# Editing a minibinder against a Sinomicrobium WG repeat-containing protein

The starting design is an 84-residue minibinder that lays its fourth strand alongside a strand of its target, a WG repeat-containing protein from Sinomicrobium (possibly one domain of it). Every structure and every effect on binding described here is computed, not measured.

Target sequence: MKKLVIWMLLLSGISLSAQHISDISGIGKLSDGLIAIEKNGEWGFINPDGELVIGFRQDIVVRESAPVFSEGLCLIEETREGIAYYGYMDNTGKTVIPPVFLNATPFDNGLAFAIVTSKSVRGKNQYLDMDIVVNEFDEVAINPKGEIIAYLGQRKGVLLTKKRYKQPQIEAQLLSPRLAGVKNKNGTWNIYKF

Starting design: MIEETVDAEMDNPDPDGPLSIEFEPNDEIDPETGKKSVTVIIEQGEETFAFELRYKPSLTLIDYEATVDDETGKLKVRTIFRFN

Folding the sequences together gives this model.
């Protein structure tokens, strides 16, 4: 009589399966409490318990390796008229810094490097209701709120059109937690302190 | 009367170098302004300059002229429009 009750309790506890998510095509490393997983060409994130925290989506930036969170932020992208714009999401998948940069790096030591664009009106013909607009481009350092904290140099030769656009590259390098180096066109260097 | 002009000036760093001017239209009318655009891309020597013309769909770009301003030495690109 007593032995039968013990067996029933033991059997109810045995059949836990560890398989939670199957047929994924990519896996990242644990970083900032999340692990990237890929399915059907989309990326999402699981926590250390295997729970899907950020659902599969197409806007997570993938470069040399699987996406990672760095300092609580992950790069996202949005393509508009053939041009990729970069921003960042938080660890819940919510956009924190809108995709407005032409290029951006992961955060490291409270800083990221990005390329910003701005428009200036250089002329106007009021009779034709016509504007002459110039796009300007700068490499910048940003904080985790997406605020520009330093201008690191103007970028020339960027053509912001579908046919001619080539993504401008980040030229800034972290030298230490508080120093960045940027190489000038003439081969000299500028060092910025933060 | 039929033709209207818009001028843009830029640096002319290599006046003896090759000059090419290309027009790249945007296929879409901006829904906020109701305007078309064309990007004017100028390669002069080793330098590249670009500017965007934003204009009403009632205008057609028909021609351009490129001259050097006698007083400043700058390159002047004149674009020529016609009402449809």
């Amino acid at each position: 009589m007593k032995k039968l009750v013990i067996w029933m309790l033991l059997l109810s506890g045995i059949s836990l399966s560890a398989q939670h998510i199957s047929d994924i095509s990519g896996i990242g490393k644990l970083s900032d409490g999340l692990i990237a997983i890929e399915k059907n060409g989309e990326w999402g994130f699981i926590n250390p318990d295997g729970e899907l925290v950020i659902g599969f989506r197409q806007d997570i930036v993938v470069r040399e390796s699987a996406p990672v969170f760095s300092e609580g932020l992950c790069l996202i992208e949005e393509t508009r008229e053939g041009i990729a714009y970069y921003g960042y999401m938080d660890n819940t998948g919510k956009t924190v810094i809108p995709p407005v940069f032409l290029n951006a790096t992961p955060f490291d030591n409270g800083l990221a490097f990005a390329i910003v664009t701005s428009k200036s009106v250089r002329g106007k013909n009021q009779y034709l209701d016509m504007d002459i607009v110039v796009n300007e481009f700068d490499e910048v350092a940003i904080n985790p709120k997406g605020e520009i904290i330093a201008y690191l140099g103007q970028r020339k030769g960027v053509l912001l059109t579908k046919k001619r656009y080539k993504q401008p590259q980040i030229e800034a390098q972290l030298l230490s937690p508080r120093l960045a180096g940027v190489k000038n066109k003439n081969g000299t260097w500028n060092i910025y302190k933060f | 009367m039929i033709e209207e002009t818009v001028d843009a000036e830029m640096d002319n760093p290599d006046p003896d170098g090759p000059l090419s001017i290309e027009f790249e239209p945007n296929d879409e009318i901006d829904p906020e302004t109701g305007k078309k655009s064309v990007t004017v891309i100028i390669e002069q020597g080793e330098e590249t300059f670009a500017f965007e013309l934003r204009y009403k769909p009632s205008l057609t770009l028909i021609d351009y002229e490129a001259t050097v301003d006698d007083e400043t030495g700058k390159l002047k690109v004149r674009t020529i429009f016609r009402f449809n």

Binder Glu52 and Arg54 form backbone hydrogen bonds with target Val133 and Asp131. Nearby, largely hydrophobic binder side chains cover target Leu128, Met130 and Ile132, while binder Lys35 pairs with target Asp129 and Asp131. Binder Glu22, Glu24 and Glu43 face a basic target loop that includes Thr161, Lys162, Lys163 and Arg164. This design is the current lead until a candidate outperforms it.

## p.Asn26Asp + p.Glu46Asp

What happens when aspartate enters the binder's second strand and one of its loops? The pair is predicted to be tolerated, and the current lead stays. Binder residue 26 gives up a faint contact with target Glu81, and residue 46 gains one with target Lys185. Target Arg164 swaps binder Glu43 for Glu24 as a salt-bridge partner, so the changes may balance.

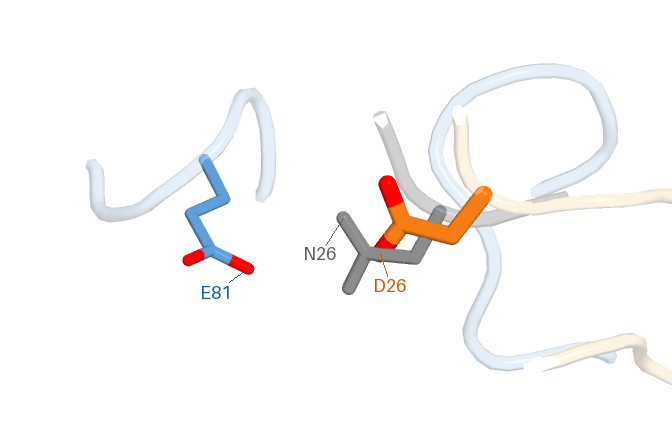
Binder p.Asn26Asp with target Glu81, showing the old side chain in gray, the new in orange and the target in blue. Dashes in these pictures mark polar contacts in a single prediction; the text goes by what most predictions agree on, which may be fewer bonds.

## p.Glu22Met + p.Glu24Gln

How does the binder fare with neutral residues at these second-strand sites? Predicted affinity is far lower. Binder Glu22 forms salt bridges with target Lys163 and Arg164, and binder Glu24 hydrogen-bonds to the same loop. The candidate cannot be placed reliably, which suggests that negative charge matters here without showing which edit costs more.

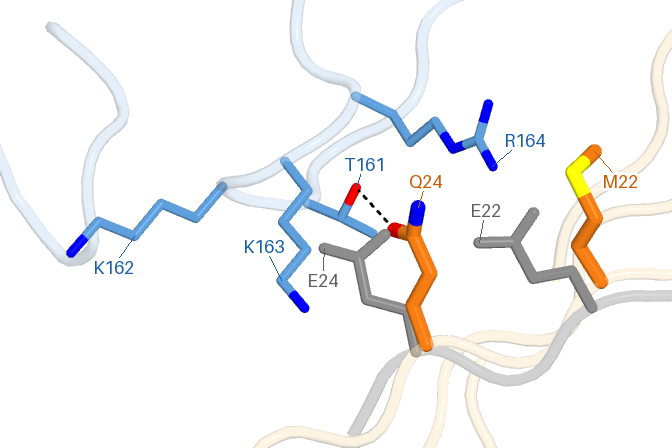
Binder p.Glu22Met + p.Glu24Gln with target Thr161, Lys162, Lys163 and Arg164.

## p.Leu53Pro + p.Lys56Tyr

What follows from proline in the fourth strand and tyrosine in the next loop? Together they are predicted to be severely damaging. In the current lead, binder Leu53 rests on target Ile132 and binder Lys56 pairs with target Asp129; the candidate has no dependable binding position. Proline lacks a backbone NH and may distort the pairing strand, although the lost charge could also contribute.

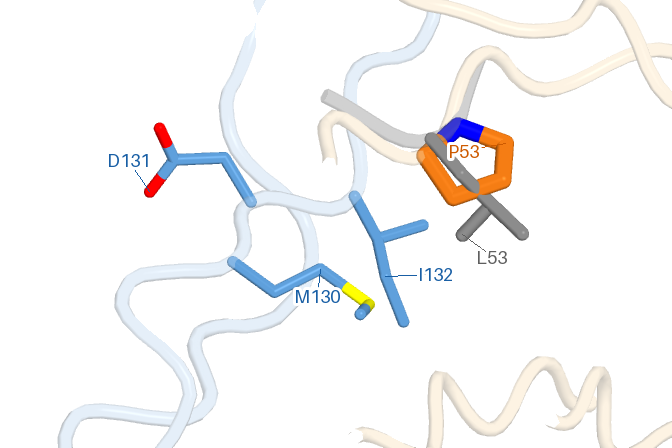
Binder p.Leu53Pro, overlaid on the earlier design's pose, with target Met130, Asp131 and Ile132.

## p.Glu4Asp + p.Lys35Leu

What if a first-strand acid is shortened and a loop lysine becomes leucine? This is predicted to destabilize the complex greatly. Binder Glu4 originally lies against target Leu128, and binder Lys35 bridges target Asp129 and Asp131. Leucine cannot complement those acids, a plausible cause, but the candidate's placement is too uncertain to give new contacts.

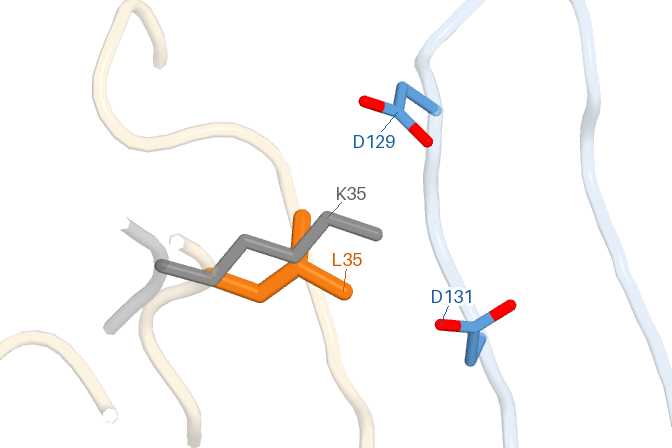
Binder p.Lys35Leu, overlaid on the earlier design's pose, with target Asp129 and Asp131.

## p.Ala8Gly + p.Glu24Asp

Does trimming side chains on the first and second strands matter? Predicted affinity is lower. Binder Asp24 keeps the hydrogen bond to target Thr161 but loses those to the backbone of target Lys162 and Lys163. Binder residues 6 and 8 also lose touch with target Ile132. Glycine may loosen the first strand, so the shorter acid need not be responsible.

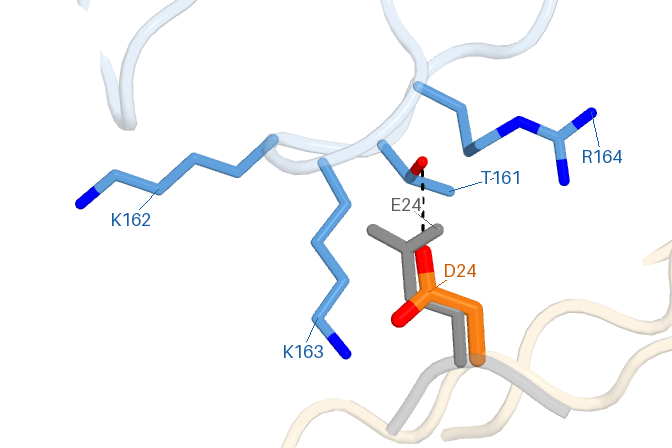
Binder p.Glu24Asp with target Thr161, Lys162, Lys163 and Arg164.

## p.Glu22Leu + p.Asn26Leu

How do leucines do on the second strand? They are predicted to be damaging. Binder Leu22 only grazes target Arg164, where glutamate pairs with both that arginine and target Lys163, and binder Leu26 finds no lasting partner. Binder Glu24 picks up target Arg164 but releases the loop's backbone. Hydrocarbon seems a poor substitute for an acid here.

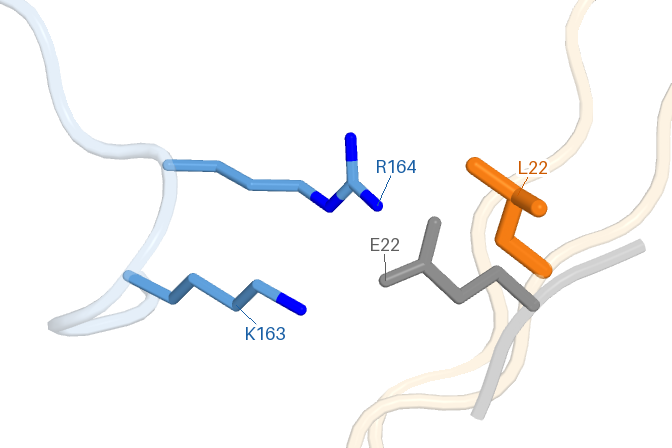
Binder p.Glu22Leu with target Lys163 and Arg164.

## p.Asn26Asp + p.Thr72Asp

What comes of aspartates in the second strand and at loop position 72? Predicted affinity is higher, and this candidate becomes the current lead. Neither aspartate steadily touches the target, so direct contacts do not explain the gain. Elsewhere, binder Ile2 meets target Leu128, and binder Glu4 bonds with target Lys124 and Asn125. Binder Glu24 leaves target Thr161 and now pairs with target Arg164.

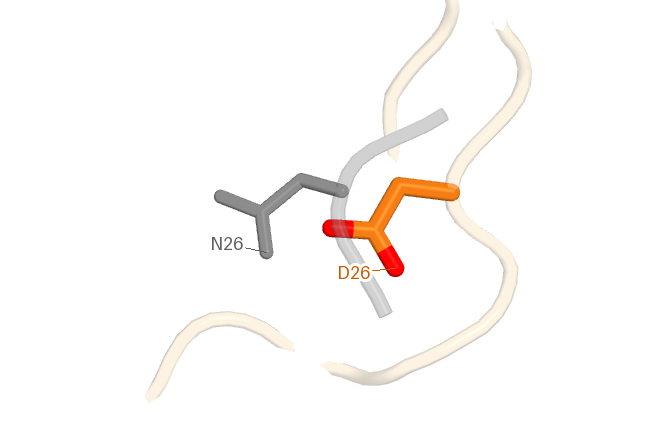
Binder p.Asn26Asp, with the old binder overlaid on the new pose and no target residue near enough to draw.

## p.Glu4Tyr + p.Glu24Asp

What is the effect of a ring on the first strand and a shorter acid on the second? The combination is predicted to destabilize the complex. Binder Tyr4 lies against target Asn125 and Met130 but lacks glutamate's salt bridge and hydrogen bond. Binder Asp24 loses target Arg164 and only brushes target Thr161 and Lys163. These polar losses may add up in this pose.

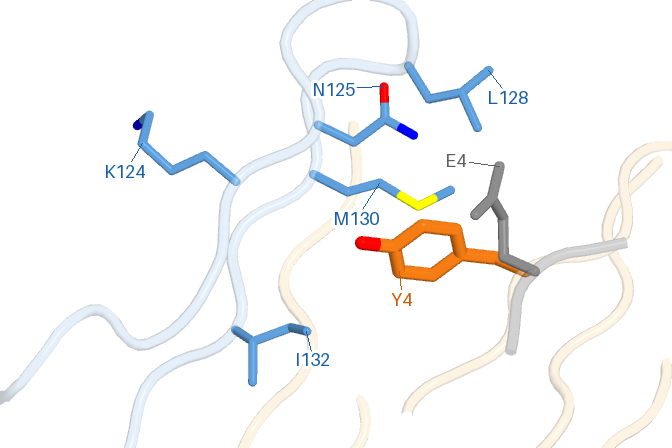
Binder p.Glu4Tyr with target Lys124, Asn125, Leu128, Met130 and Ile132.

## p.Glu24Gln + p.Glu43Lys

What if a second-strand acid turns neutral and a third-strand acid turns basic? Predicted affinity is much lower. Binder Gln24 cannot keep the salt bridge to target Arg164. Binder residue 43, previously just touching target Leu159, now brings positive charge near that arginine. Lost attraction and added repulsion probably both count.

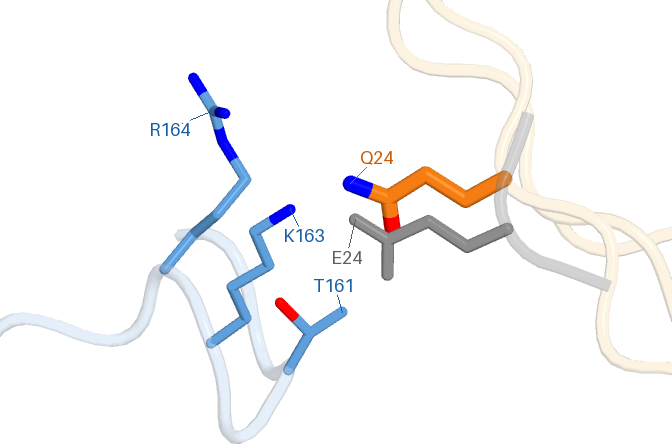
Binder p.Glu24Gln with target Thr161, Lys163 and Arg164.

## p.Val6Phe + p.Lys56Phe

How does the interface respond to phenylalanines in the first strand and a loop? They are predicted to be tolerated, and are not carried forward. Binder Phe6 covers target Ile132 as valine does. Binder residue 56 trades its packing and backbone bond with target Leu128 for contact with target Asp129, suggesting that lysine is dispensable there.

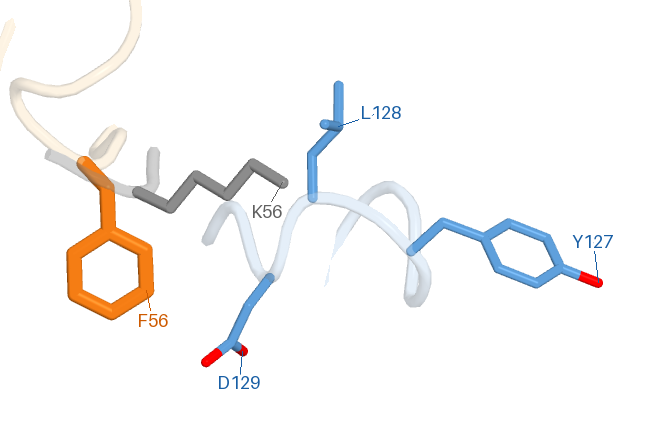
Binder p.Lys56Phe with target Tyr127, Leu128 and Asp129.

## p.Ser37Lys + p.Lys76Asn

What happens when the third strand gains a lysine and the sixth loses one? The pair is predicted to be advantageous and joins the current lead. Binder Lys37 lightly touches target Leu160, unlike serine, while binder residue 76 has no steady contact before or after. Binder Glu24 regains hydrogen bonds to target Thr161 and the Lys163 backbone, as binder Glu4 loses target Lys124. The benefit may be indirect, and neither edit can be singled out.

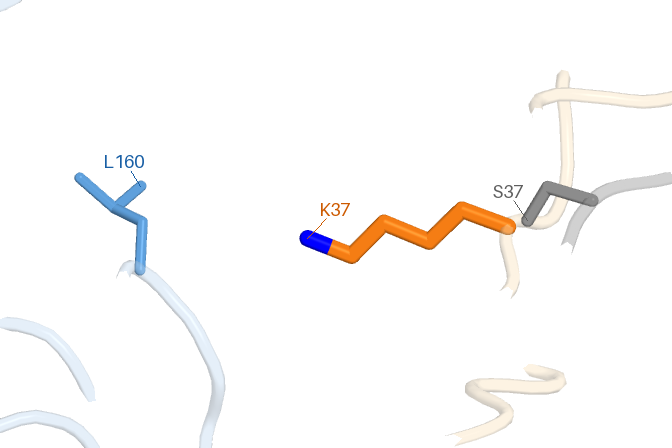
Binder p.Ser37Lys with target Leu160.

## p.Lys37Asn + p.Phe49Ile

What if that new lysine becomes asparagine and a fourth-strand ring becomes isoleucine? The candidate has lower predicted affinity. Binder residues 37 and 49 lose their light contacts with target Leu160 and Val134, respectively. Binder Glu24 again moves from target Thr161 to Arg164, hinting that small peripheral contacts influence how the binder sits.

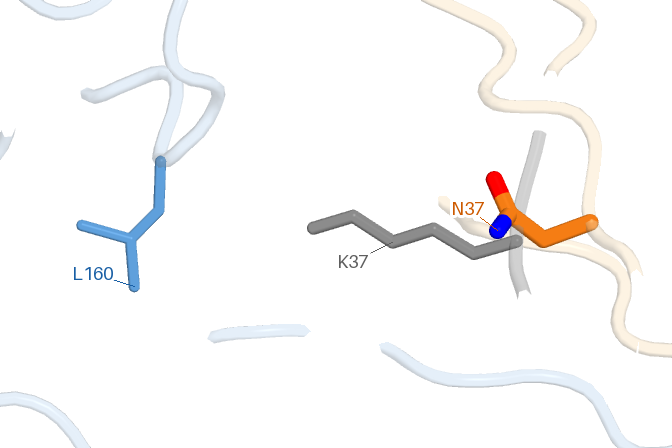
Binder p.Lys37Asn with target Leu160.

## p.Glu4Tyr + p.Ile29Pro

How does the first-strand tyrosine fare alongside a loop proline? Predicted affinity is about the same, so the current lead holds. Binder Tyr4 loses the hydrogen bond to target Asn125 but adds packing against target Leu128, which may compensate. Binder Pro29 makes only a glancing contact with target Glu81. Unlike before, tyrosine displaces no salt bridge to target Lys124.

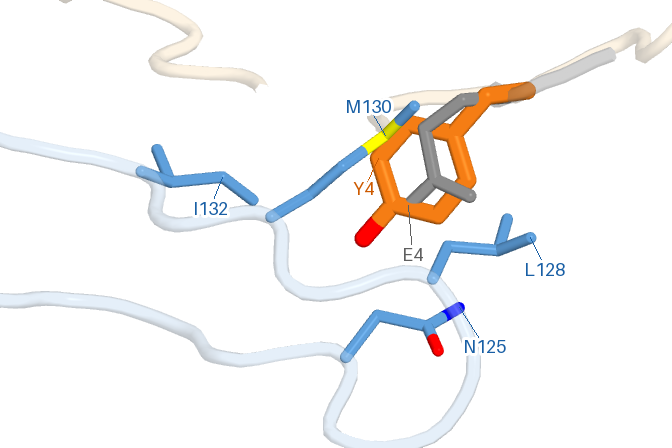
Binder p.Glu4Tyr with target Asn125, Leu128, Met130 and Ile132.

## p.Glu52Arg + p.Phe83Leu

What results from reversing a fourth-strand charge and shrinking a sixth-strand side chain? The edits are predicted to be highly damaging. Binder Glu52 hydrogen-bonds to target Val133 and Asn135, and binder Phe83 sits against target Met130; no trustworthy arrangement emerges once both are replaced. Arginine may be unwelcome near target Lys119, and leucine may cover the methionine less well.

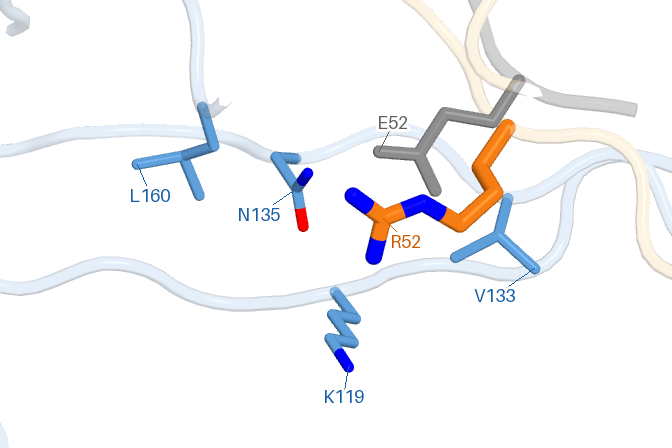
Binder p.Glu52Arg with target Lys119, Val133, Asn135 and Leu160.

## p.Glu24Asp + p.Glu46Asp

Does shortening acids in the second strand and a loop make a difference? This is predicted to be tolerated, leaving the current lead in place. Binder Asp24 holds target Thr161 but not the neighbouring backbone, and binder Asp46 just reaches target Lys185. Keeping the charge may suffice here, even though binder Asp26 loses a salt bridge to target Lys162.

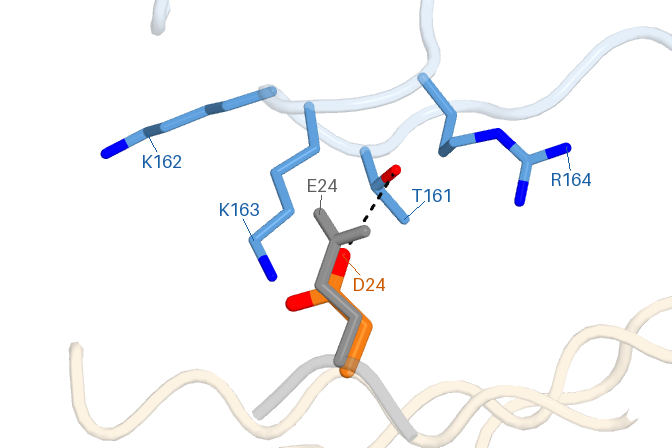
Binder p.Glu24Asp with target Thr161, Lys162, Lys163 and Arg164.

## p.Gly17Ile + p.Asp69Ser

What do a loop isoleucine and a fifth-strand serine do? They are predicted to stabilize the complex, and the candidate takes over as the current lead. Neither position has a lasting target contact before or after. Binder Glu46 gains a salt bridge with target Lys185, and binder Phe49 settles onto target Val134, but how the edits bring this about is unclear.

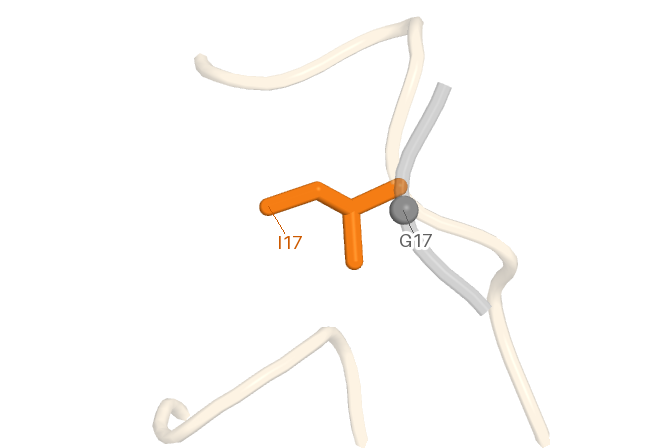
Binder p.Gly17Ile, with no target residue near enough to draw.

## p.Val6Met + p.Glu52His

What about methionine on the first strand with histidine on the fourth? Predicted affinity is far lower. Local contacts explain little: binder Met6 still meets target Ile132, and binder His52 keeps the bonds to target Val133 and Asn135. Farther off, binder Glu24 loses its bond to the backbone of target Lys162. Both candidates that remove binder Glu52 fare badly, so its charge may matter, though each carries another edit.

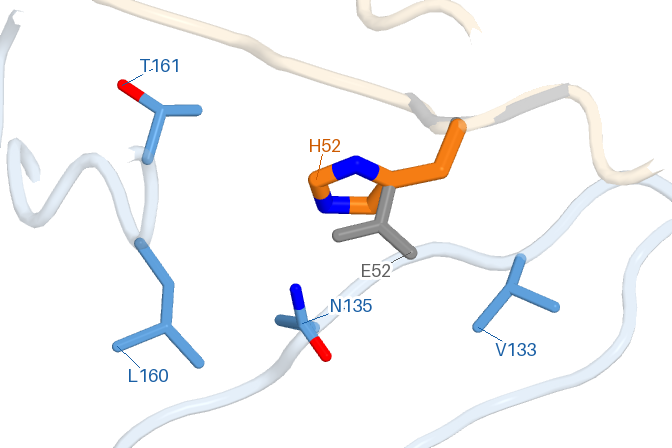
Binder p.Glu52His with target Val133, Asn135, Leu160 and Thr161.

## p.Asp11Glu + p.Glu24Asp

What if a first-strand acid lengthens while a second-strand acid shortens? Predicted affinity is essentially unchanged, and the edits are not kept. Binder residue 11 has no steady target partner in either form. Binder Asp24 again retains target Thr161 without the adjacent backbone bonds, consistent with charge mattering more than length.

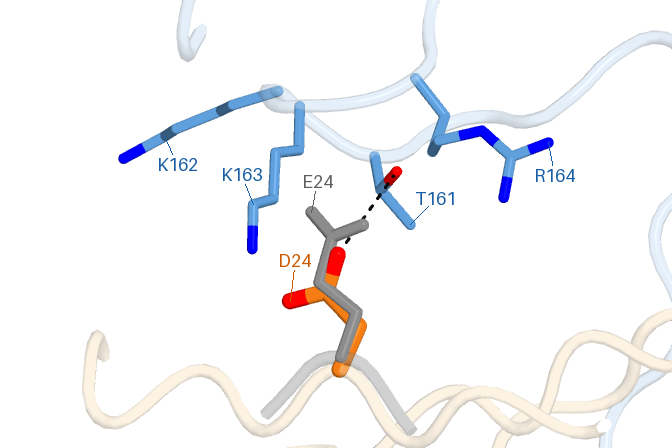
Binder p.Glu24Asp with target Thr161, Lys162, Lys163 and Arg164.

## p.Gly17Ile + p.Asn26Asp + p.Ser37Lys + p.Asp69Ser + p.Thr72Asp + p.Lys76Asn

The best design overall carries these edits. Its predicted affinity is far higher than that of the starting design, and its interface is modelled with confidence.

Final design: MIEETVDAEMDNPDPDIPLSIEFEPDDEIDPETGKKKVTVIIEQGEETFAFELRYKPSLTLIDYEATVSDEDGKLNVRTIFRFN

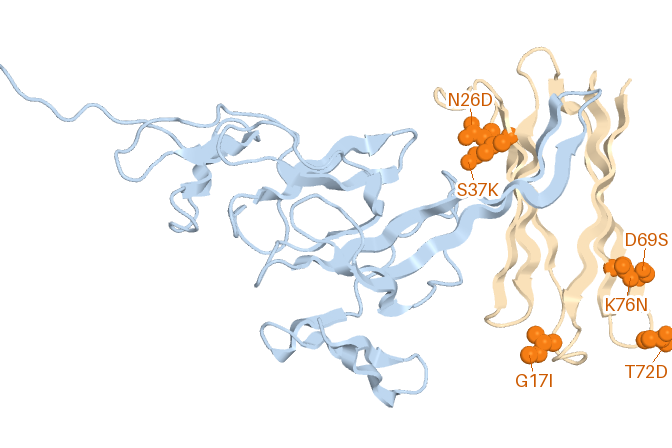
The whole final complex, with the target in pale blue, the binder in pale orange and side chains that differ from the start as orange spheres.

## What this target wants from a binder

The predictions favor an intact fourth strand, with binder residues 52 and 54 pairing through their backbones with target Val133 and Asp131. Around it they favor hydrophobic cover: binder Ile2 on target Leu128, binder Val6 and Phe51 on target Ile132, and binder Leu53, Tyr55 and Phe83 on target Met130. Binder Phe49 extends this cover to target Val134, and binder Ile41 and Thr48 to target Leu159.

They also favor complementary charges. Acids at binder positions 22, 24 and 43 suit the target's basic loop, with aspartate sometimes sufficient at 24. Binder Lys35 suits target Asp129 and Asp131, and binder Glu52 appears worth keeping. Binder positions 4, 6 and 56 accept aromatic residues in some combinations.

The predictions disfavor neutralizing or reversing those acids, replacing binder Lys35 with a hydrophobic residue, and putting proline in the pairing strand. Because every candidate carries paired edits, these single-position lessons remain inferences. The predicted gains all come from positions with little or no initial target contact, which favors preserving the central contacts and exploring around them.